# Mutating a nanobody against a bacterial GIY-YIG protein

The target was a bacterial protein containing a GIY-YIG domain. Its binding site combined helices, strands and loops, and offered both hydrophobic side chains and exposed backbone.

Target sequence: MKKLLYCVYILFSLKDNKFYIGYTTNLHERLTSHITGNSKSTEPRRPFTLLFCEYYLSKHDATRREKYFKTTAGKKTLRIMLKESLNEVKLQTTSKE

The binder was a 125-residue nanobody, numbered here sequentially rather than by an antibody scheme.

Starting sequence: QVQLVETGGGLVQPGGSLRLSCTASGFTFSNYAMNWVRQAPGKGLEWLSGISSSGGVHYYADSVKGRFTISRDNAKNTLYLQMNSLQPDDTAVYFCAKGRLKNINLLSINGFDIWGQGTQVTVSS

Structure prediction before any mutation:
């Protein structure tokens, strides 16, 4: 049975309130590297949380989706898609500390 | 008072095993992701493992994957770390730490707000 291997994932930075859009064939391992600070693109923007991921059978479909999400239009779409998730994070981080 | 207390550290020979416990009080334990972090002598903090609030998702640093097992018992407000095949470079103070956000897993040490005092683990031949 062929697995849905090709993952596009969306992290949200609590430091700058912006997305990180990534692609991987092993999400669990990739998230672990973000946790340990072994990713230069995310290390200075920590902490992050995972908001969303999509899995595809085809690598090309996944990479096309990743490229779309990185555009201005794609990020507007993500904010609509993830409205409740973003609100949940915002409610917990605003004026708490 | 919000508190995390680690127990179960000690002296063990190479190849040995220890089970660490972290007992939580003063907050709703089952709502938060929990983590293990260690600090070896003269070194910085090293994140080792994390577990989701329900216990269904586990994460491990490469340095401990396959040797350490994280678990939690939400009814007992307790986090565990089973450590097997211990080696001298596992010698460190081991801390449990609470993720800052309710039901949301944060992907870095600076996302942890409550830390225990730590328990010493020494692996010596």
């Amino acid at each position: 049975m062929k697995k849905l291997l090709y993952c596009v994932y969306i992290l949200f930075s609590l430091k700058d309130n912006k997305f990180y859009i990534g692609y991987t064939t092993n999400l669990h391992e990739r998230l672990t590297s973000h946790i340990t600070g072994n990713s230069k693109s995310t290390e200075p923007r920590r902490p992050f949380t995972l908001l969303f991921c999509e899995y595809y059978l085809s690598k090309h479909d996944a990479t096309r989706r990743e490229k779309y999400f990185k555009t201005t239009a794609g990020k507007k779409t993500l904010r609509i898609m993830l409205k409740e998730s973003l609100n949940e994070v915002k409610l917990q981080t605003t004026s708490k500390e | 008072q919000v508190q995390l207390v680690e127990t179960g550290g000690g002296l063990v020979q190479p190849g040995g095993s220890l089970r660490l416990s972290c007992t939580a009080s003063g907050f709703t334990f089952s709502n938060y992701a929990m983590n293990w972090v260690r600090q070896a002598p003269g070194k910085g903090l090293e994140w080792l493992s994390g577990i989701s609030s329900s216990g269904g998702v586990h994460y491990y640093a490469d340095s401990v994957k396959g040797r350490f097992t994280i678990s939690r018992d939400n009814a007992k407000n307790t986090l565990y770390l089973q450590m097997n095949s211990l080696q001298p470079d596992d010698t460190a103070v081991y801390f449990c730490a609470k993720g800052r956000l309710k039901n949301i897993n944060l992907l870095s040490i600076n996302g942890f707000d409550i830390w225990g005092q730590g328990t010493q683990v020494t692996v010596s031949s």

The binder's CDR2 loop and framework residue Trp47 met the target helix bearing His28 and Ile35. Its CDR3 loop lay along target residues Arg46 to Thr49 and reached Leu14 and the helix bearing Gln92 and Thr93.

All structures and outcomes here were computed, not measured. Each step compared one mutation with the baseline, the best design up to that point.

## Step 1: L107M

Leu107 in CDR3 packed against the target's Ile35 and Phe48, and its backbone hydrogen-bonded to that of Phe48. The prediction for L107M was that binding went sharply down.

The variant could not be placed reliably and was dropped. Methionine is also hydrophobic, but its flexible, unbranched chain may have filled the space less firmly.

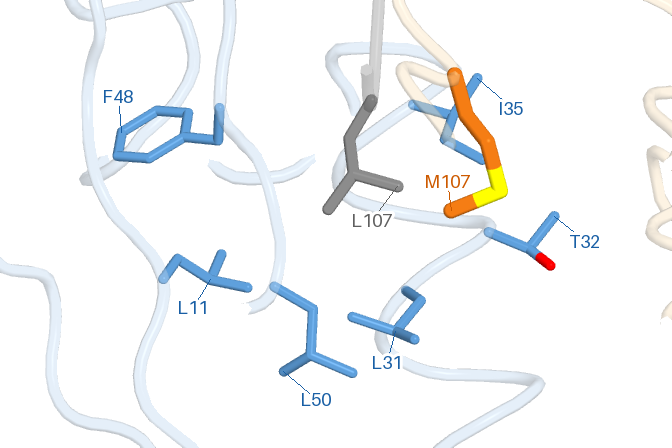
L107M laid onto the earlier design's pose, with the old side chain gray, the new one orange and target residues, including Ile35 and Phe48, blue. Dashes in these pictures mark polar contacts in a single prediction; the text follows the consensus of the predictions, so the two can differ.

## Step 2: Y59W

Tyr59 in CDR2 rested on His28, Leu31 and Ile35 of the target. For the Y59W variant, the predicted strength of binding shrank, so tyrosine stayed.

No dependable model of the complex emerged. Tryptophan's larger ring system may have been hard to seat against this helix.

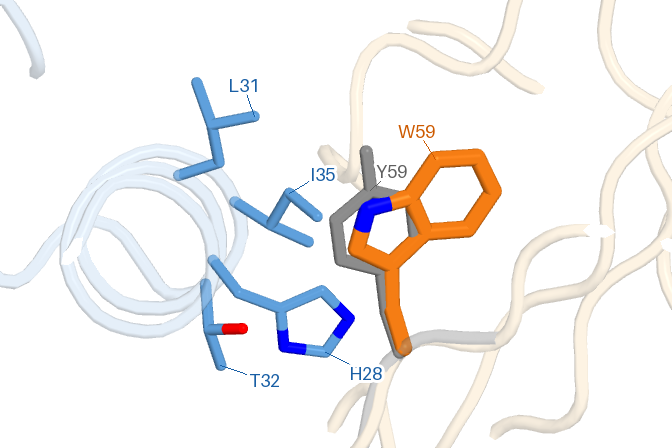
Y59W laid onto the earlier design's pose, beside target residues His28, Leu31, Thr32 and Ile35.

## Step 3: N110G

Asn110 in CDR3 hydrogen-bonded to the backbone of the target's Arg46 and lay against Pro47. After N110G, the binder showed a loss in computed affinity relative to the baseline.

Its position on the target was uncertain, and it was set aside. Glycine has no side chain, so the mutation probably removed an anchor that this version of the loop relied on.

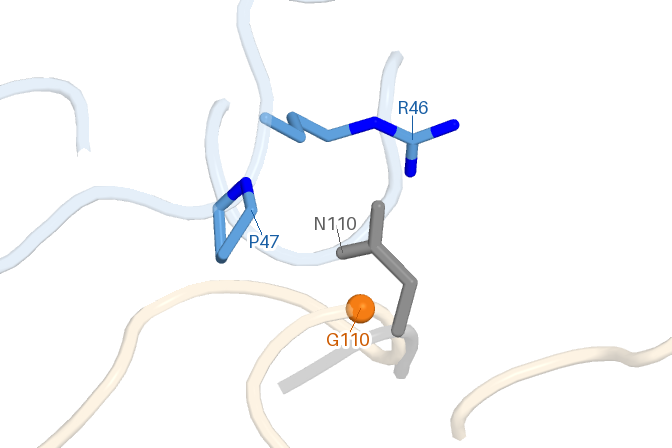
N110G beside target residues Arg46 and Pro47.

## Step 4: N105F

Asn105 in CDR3 made a backbone hydrogen bond to the target's Thr49. In the modelled complex, the N105F variant bound more favorably than the baseline.

Phe105 kept that bond and added packing against the target's Ile35. The binder's Leu107 also gained contact with target residues Leu31 and Thr49, while its Asp113 no longer sat near the like charge of the target's Glu97. Covering more hydrophobic surface plausibly drove the gain. N105F became part of the baseline.

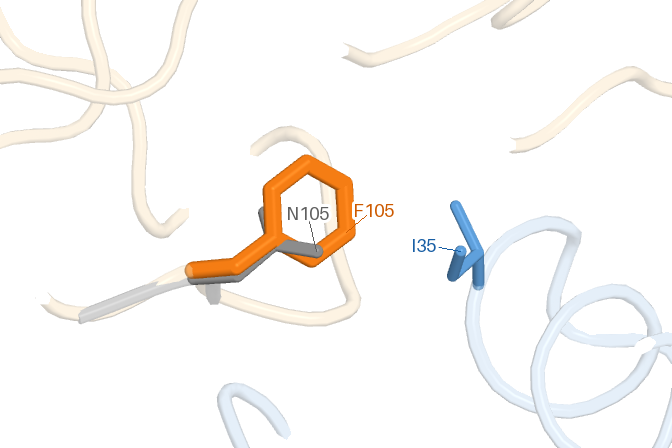
N105F beside target residue Ile35.

## Step 5: H58T

In the new baseline, His58 in CDR2 only grazed the target's His28. The call for H58T was that predicted binding stayed about flat.

Thr58 made a backbone hydrogen bond to His28, as histidine had in the starting design. Such a bond needs no particular side chain, which may explain the tolerance. The baseline kept histidine.

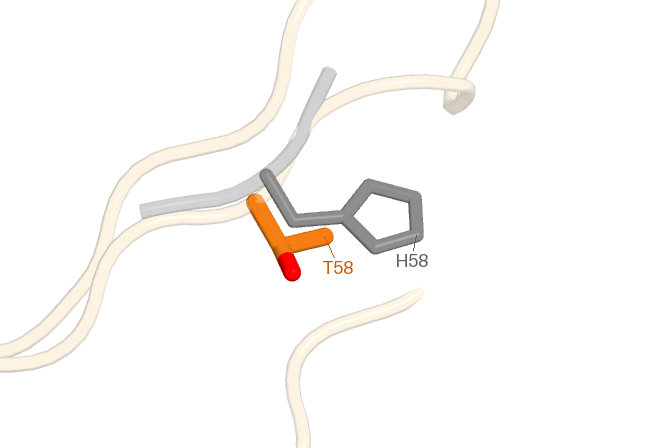
H58T, with no target residue close enough to be drawn.

## Step 6: L106D

Leu106 in CDR3 leaned on the target's Leu14. With L106D, the computed strength of binding shrank greatly, and the mutation was discarded.

The variant had no clear binding arrangement. Burying a carboxylate against a leucine strips away water without supplying a polar partner, a likely reason for the loss.

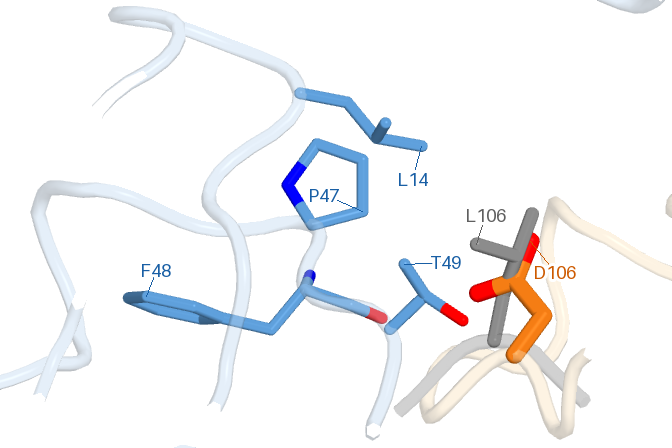
L106D among target residues Leu14, Pro47, Phe48 and Thr49.

## Step 7: S108K

Ser108 in CDR3 sat against the target's Arg46 and Pro47. After S108K, the binder showed a large loss in predicted affinity, leaving the baseline unchanged.

The model was too uncertain to assign new contacts. Lysine may have been too long for the space, and it would have brought a positive charge toward Arg46.

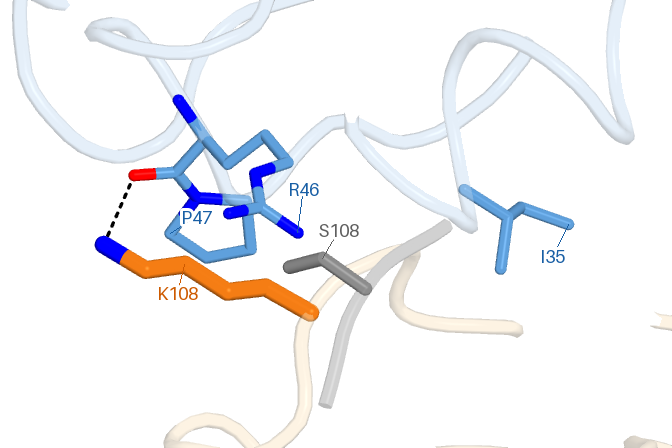
S108K near target residues Ile35, Arg46 and Pro47.

## Step 8: N110G on the N105F baseline

With Phe105 present, the binder's Asn110 bonded to the backbone of target Arg46 and packed against both Arg46 and Pro47. In the modelled complex, N105F/N110G bound less favorably than the baseline.

Gly110 made no lasting contact, and Phe105 came away from the target's Ile35. This suggested that asparagine helped position other parts of the loop in this background, and it was retained.

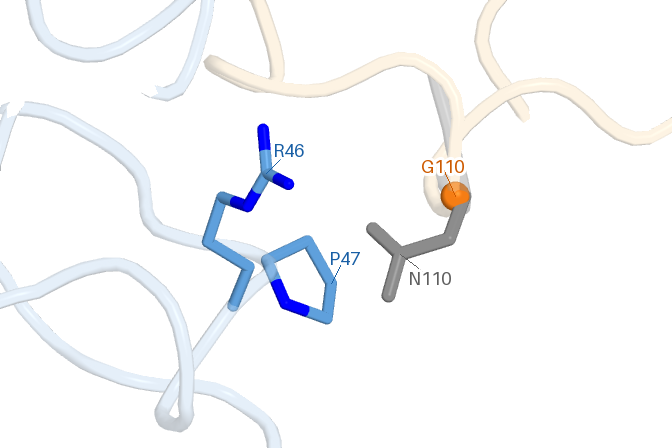
N110G with target residues Arg46 and Pro47.

## Step 9: S108G

The binder's Ser108 still lay against target residues Arg46 and Pro47. The prediction for S108G was that binding went up.

Gly108 only brushed Ile35, Arg46 and Pro47. The binder's Phe105 lost its backbone bond to target Thr49, and Leu107 lost its packing with target Leu31 and Thr49, so the contacts did not explain the gain. Glycine may have eased crowding or allowed a more comfortable backbone turn. The baseline became N105F/S108G.

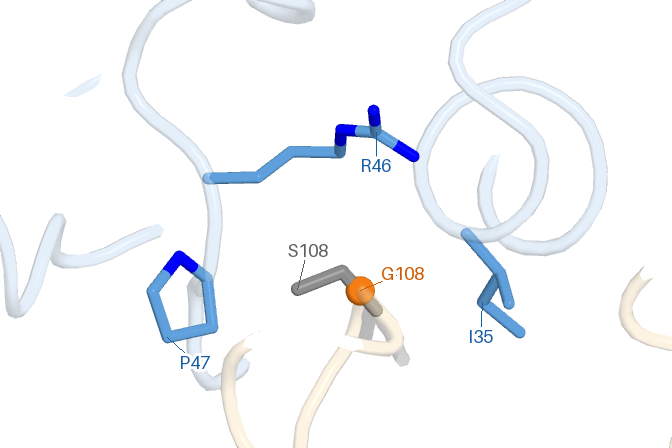
S108G near target residues Ile35, Arg46 and Pro47.

## Step 10: K102S

Lys102 in CDR3 made a backbone hydrogen bond to the target's Gln92. For the K102S variant, the expected strength of binding shrank steeply, so lysine stayed.

No trustworthy placement was found. Serine could make the same backbone bond, so that contact did not account for the result. Lysine's length or charge may have supported the loop indirectly.

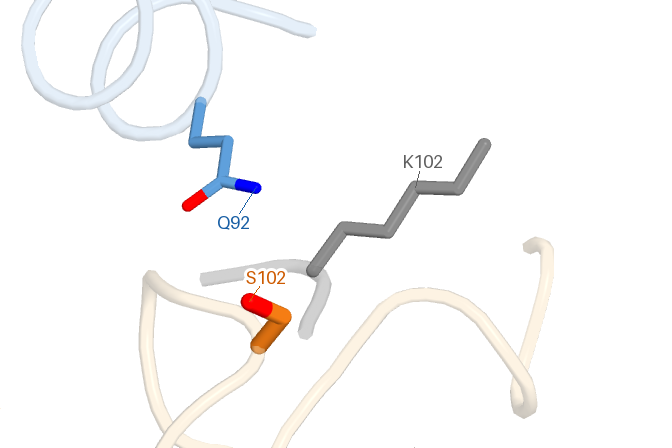
K102S beside target residue Gln92.

## Step 11: N110G on the N105F/S108G baseline

The binder's Asn110 still bonded to the backbone of target Arg46 and rested on Arg46 and Pro47. After N110G, the binder showed rough parity in predicted affinity with the baseline.

Gly110 just skimmed Pro47, while binder residues Leu101 and Ile104 lost contact with the target's Thr93 and Thr49, respectively. Glycine at position 108 may have made the loop less dependent on asparagine, an example of how a mutation's effect can vary with its neighbors. N110G was not adopted.

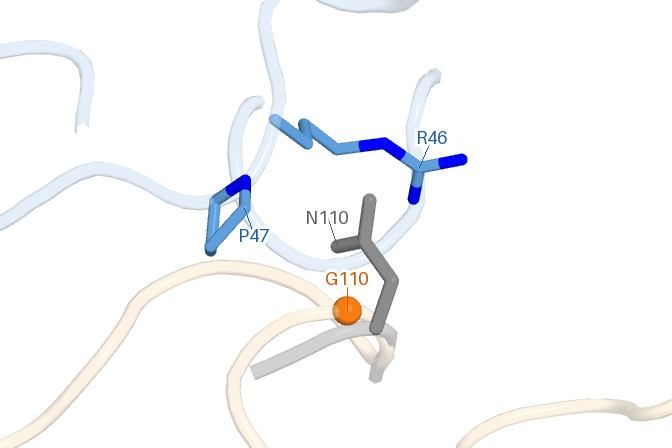
N110G next to target residues Arg46 and Pro47.

## Step 12: L101I

Leu101 in CDR3 nestled among the target's Leu14, Gln92 and Thr93. In the computed complex, the L101I variant bound less favorably than the baseline and was dropped.

Ile101 touched the same residues, leaving no lost contact to blame. Isoleucine branches closer to the backbone, which may have made the fit more awkward.

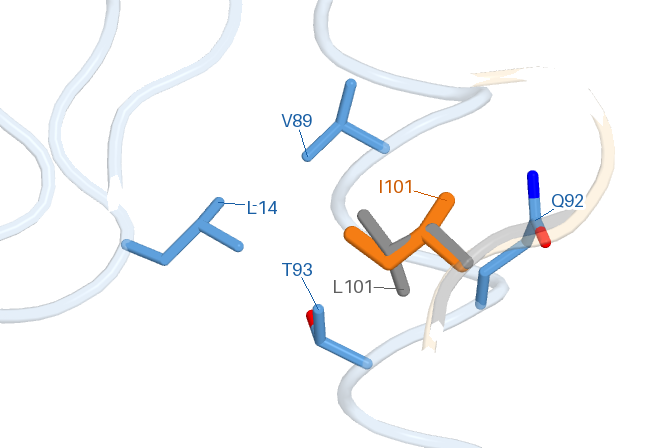
L101I among target residues Leu14, Val89, Gln92 and Thr93.

## Step 13: L101F

An aromatic ring replaced the binder's Leu101, which bridged target Leu14 to Gln92 and Thr93. The call for L101F was that predicted binding went far down.

Phe101 kept those partners, but the binder's Leu106 lost its hold on Leu14. The bulkier ring may have pushed that part of the loop away. Leucine remained.

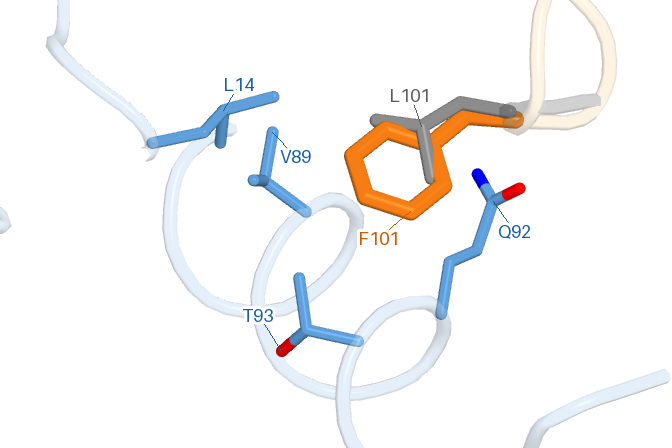
L101F among target residues Leu14, Val89, Gln92 and Thr93.

## Step 14: L101Y

Tyrosine next took the place of the binder's Leu101 beside target Leu14, Gln92 and Thr93. For the L101Y variant, the modelled strength of binding shrank greatly, and the baseline stood.

Tyr101 reached Leu14 and Thr93 but no longer Gln92, and the binder's Phe105 left target Ile35. Like phenylalanine, tyrosine seemed too large to fit without disturbing packing elsewhere.

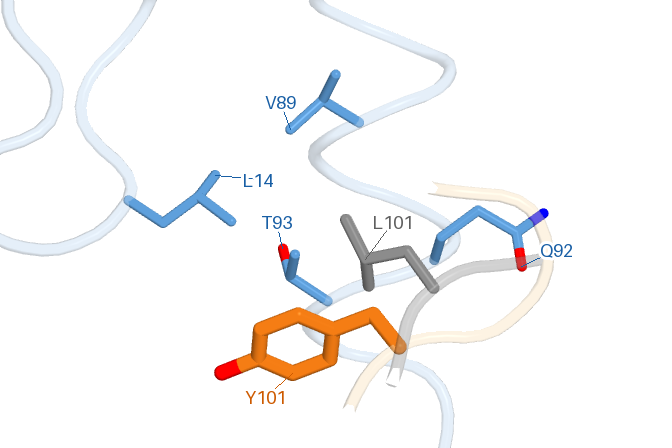
L101Y among target residues Leu14, Val89, Gln92 and Thr93.

## Step 15: L107F

The binder's Leu107 now packed against target Leu11, Ile35 and Phe48, with its backbone bonded to that of Phe48. After L107F, computed affinity was about level with the baseline.

Phe107 preserved the bond and exchanged Leu11 for Leu31. The binder's Trp47 gained contact with target Thr32, while Leu101 lost target Thr93. These changes may have offset each other, with a rigid ring filling the site better than methionine had. The baseline kept leucine.

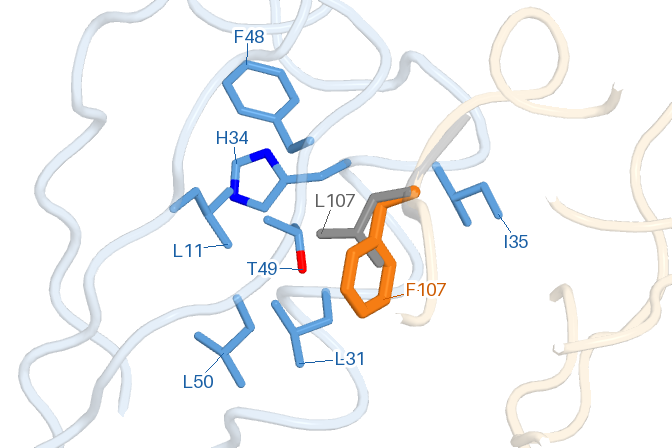
L107F among target residues including Leu11, Leu31, Ile35 and Phe48.

## Step 16: L101V

This mutation shortened the binder's Leu101, which spanned target Leu14, Gln92 and Thr93. In the modelled complex, the L101V variant bound less favorably than the baseline.

Val101 held only Gln92, although the binder's Leu107 regained target Leu31. Valine was probably too short to span the gap, and it was not carried forward.

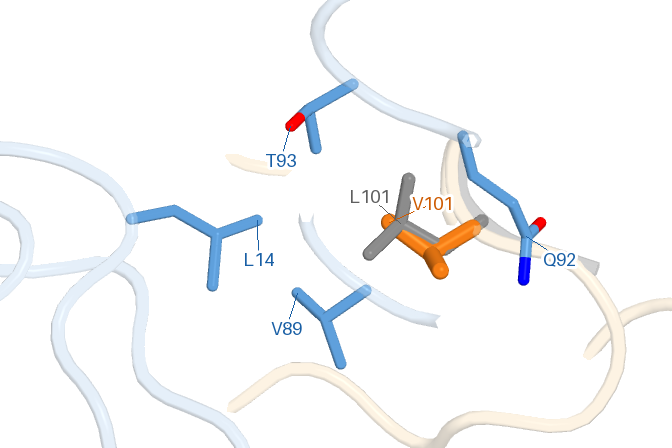
L101V among target residues Leu14, Val89, Gln92 and Thr93.

## Step 17: R100I

Arg100 in CDR3 made only glancing contact with the target's Leu14 and Pro47. The prediction for R100I was that binding went down, so arginine stayed.

Ile100 packed against target Lys96 and made a backbone hydrogen bond to it. The binder's Trp47 gained target Thr32, but Leu101 lost target Thr93. The contacts gave no clear explanation, though the new ones may have drawn the loop out of a better position.

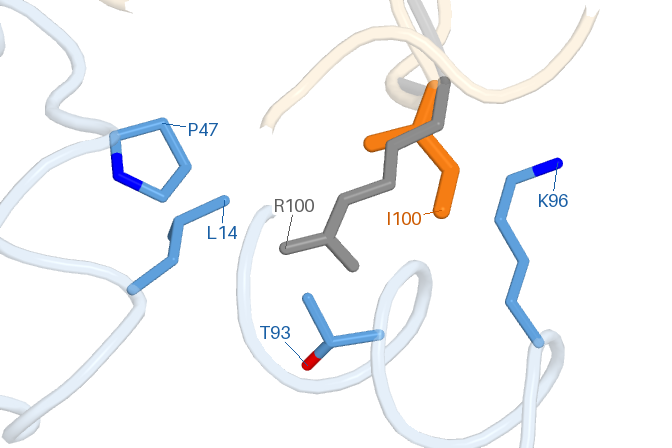
R100I near target residues Leu14, Pro47, Thr93 and Lys96.

## Step 18: G108H

The binder's Gly108 lightly touched target Ile35, Arg46 and Pro47. After G108H, the binder showed a large loss in expected affinity, and glycine was kept.

His108 hydrogen-bonded to Arg46 and packed against Arg46 and Pro47, and the binder's Phe105 regained its backbone bond to target Thr49. However, Leu101 and Phe105 lost their packing with target Leu14 and Ile35, respectively. As with lysine, a large side chain probably crowded the loop, and the added hydrogen bonds did not appear to repay the lost hydrophobic contact.

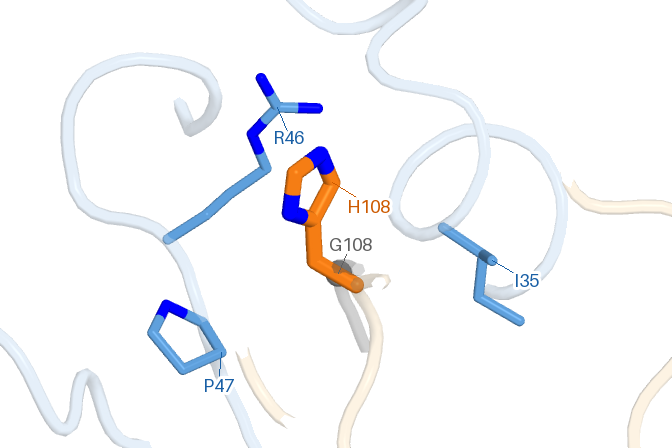
G108H near target residues Ile35, Arg46 and Pro47.

## The resulting design

The best design was N105F/S108G. It was predicted to bind far better than the start, with moderate confidence in its modelled interface.

Final sequence: QVQLVETGGGLVQPGGSLRLSCTASGFTFSNYAMNWVRQAPGKGLEWLSGISSSGGVHYYADSVKGRFTISRDNAKNTLYLQMNSLQPDDTAVYFCAKGRLKNIFLLGINGFDIWGQGTQVTVSS

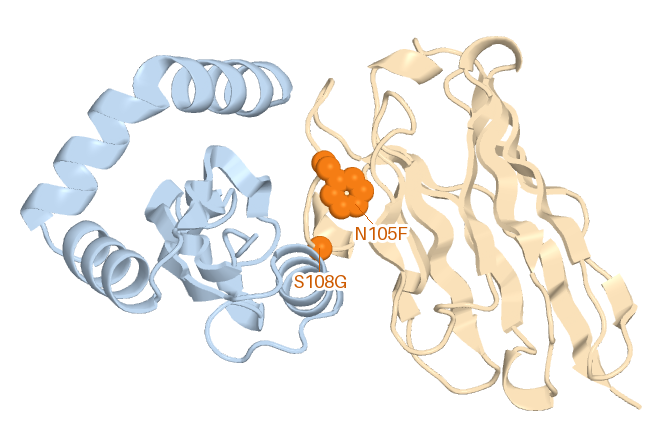
The whole final complex, with the target pale blue, the binder pale orange and the N105F/S108G changes as orange spheres.

## What this target wants from a binder

The predictions favored hydrophobic cover for the target's Ile35, supplied by binder residues Trp47, Tyr59, Phe105 and Leu107. Phenylalanine outperformed asparagine at 105, and position 107 accepted leucine or phenylalanine. Around the target's Leu14, they favored leucine at binder positions 101 and 106, with 101 sensitive to both size and branching.

Beside the target's Arg46 and Pro47, the models preferred glycine at binder position 108. The binder's Asn110 mattered while 108 was serine but appeared dispensable once it was glycine. Arg100 and Lys102 were worth keeping despite their sparse contacts, whereas position 58 tolerated histidine or threonine.

The predictions disfavored long or bulky side chains at 108, aromatic or beta-branched ones at 101, aspartate at 106, methionine at 107 and tryptophan at 59. They also argued against adding local contacts at the expense of hydrophobic packing elsewhere in CDR3.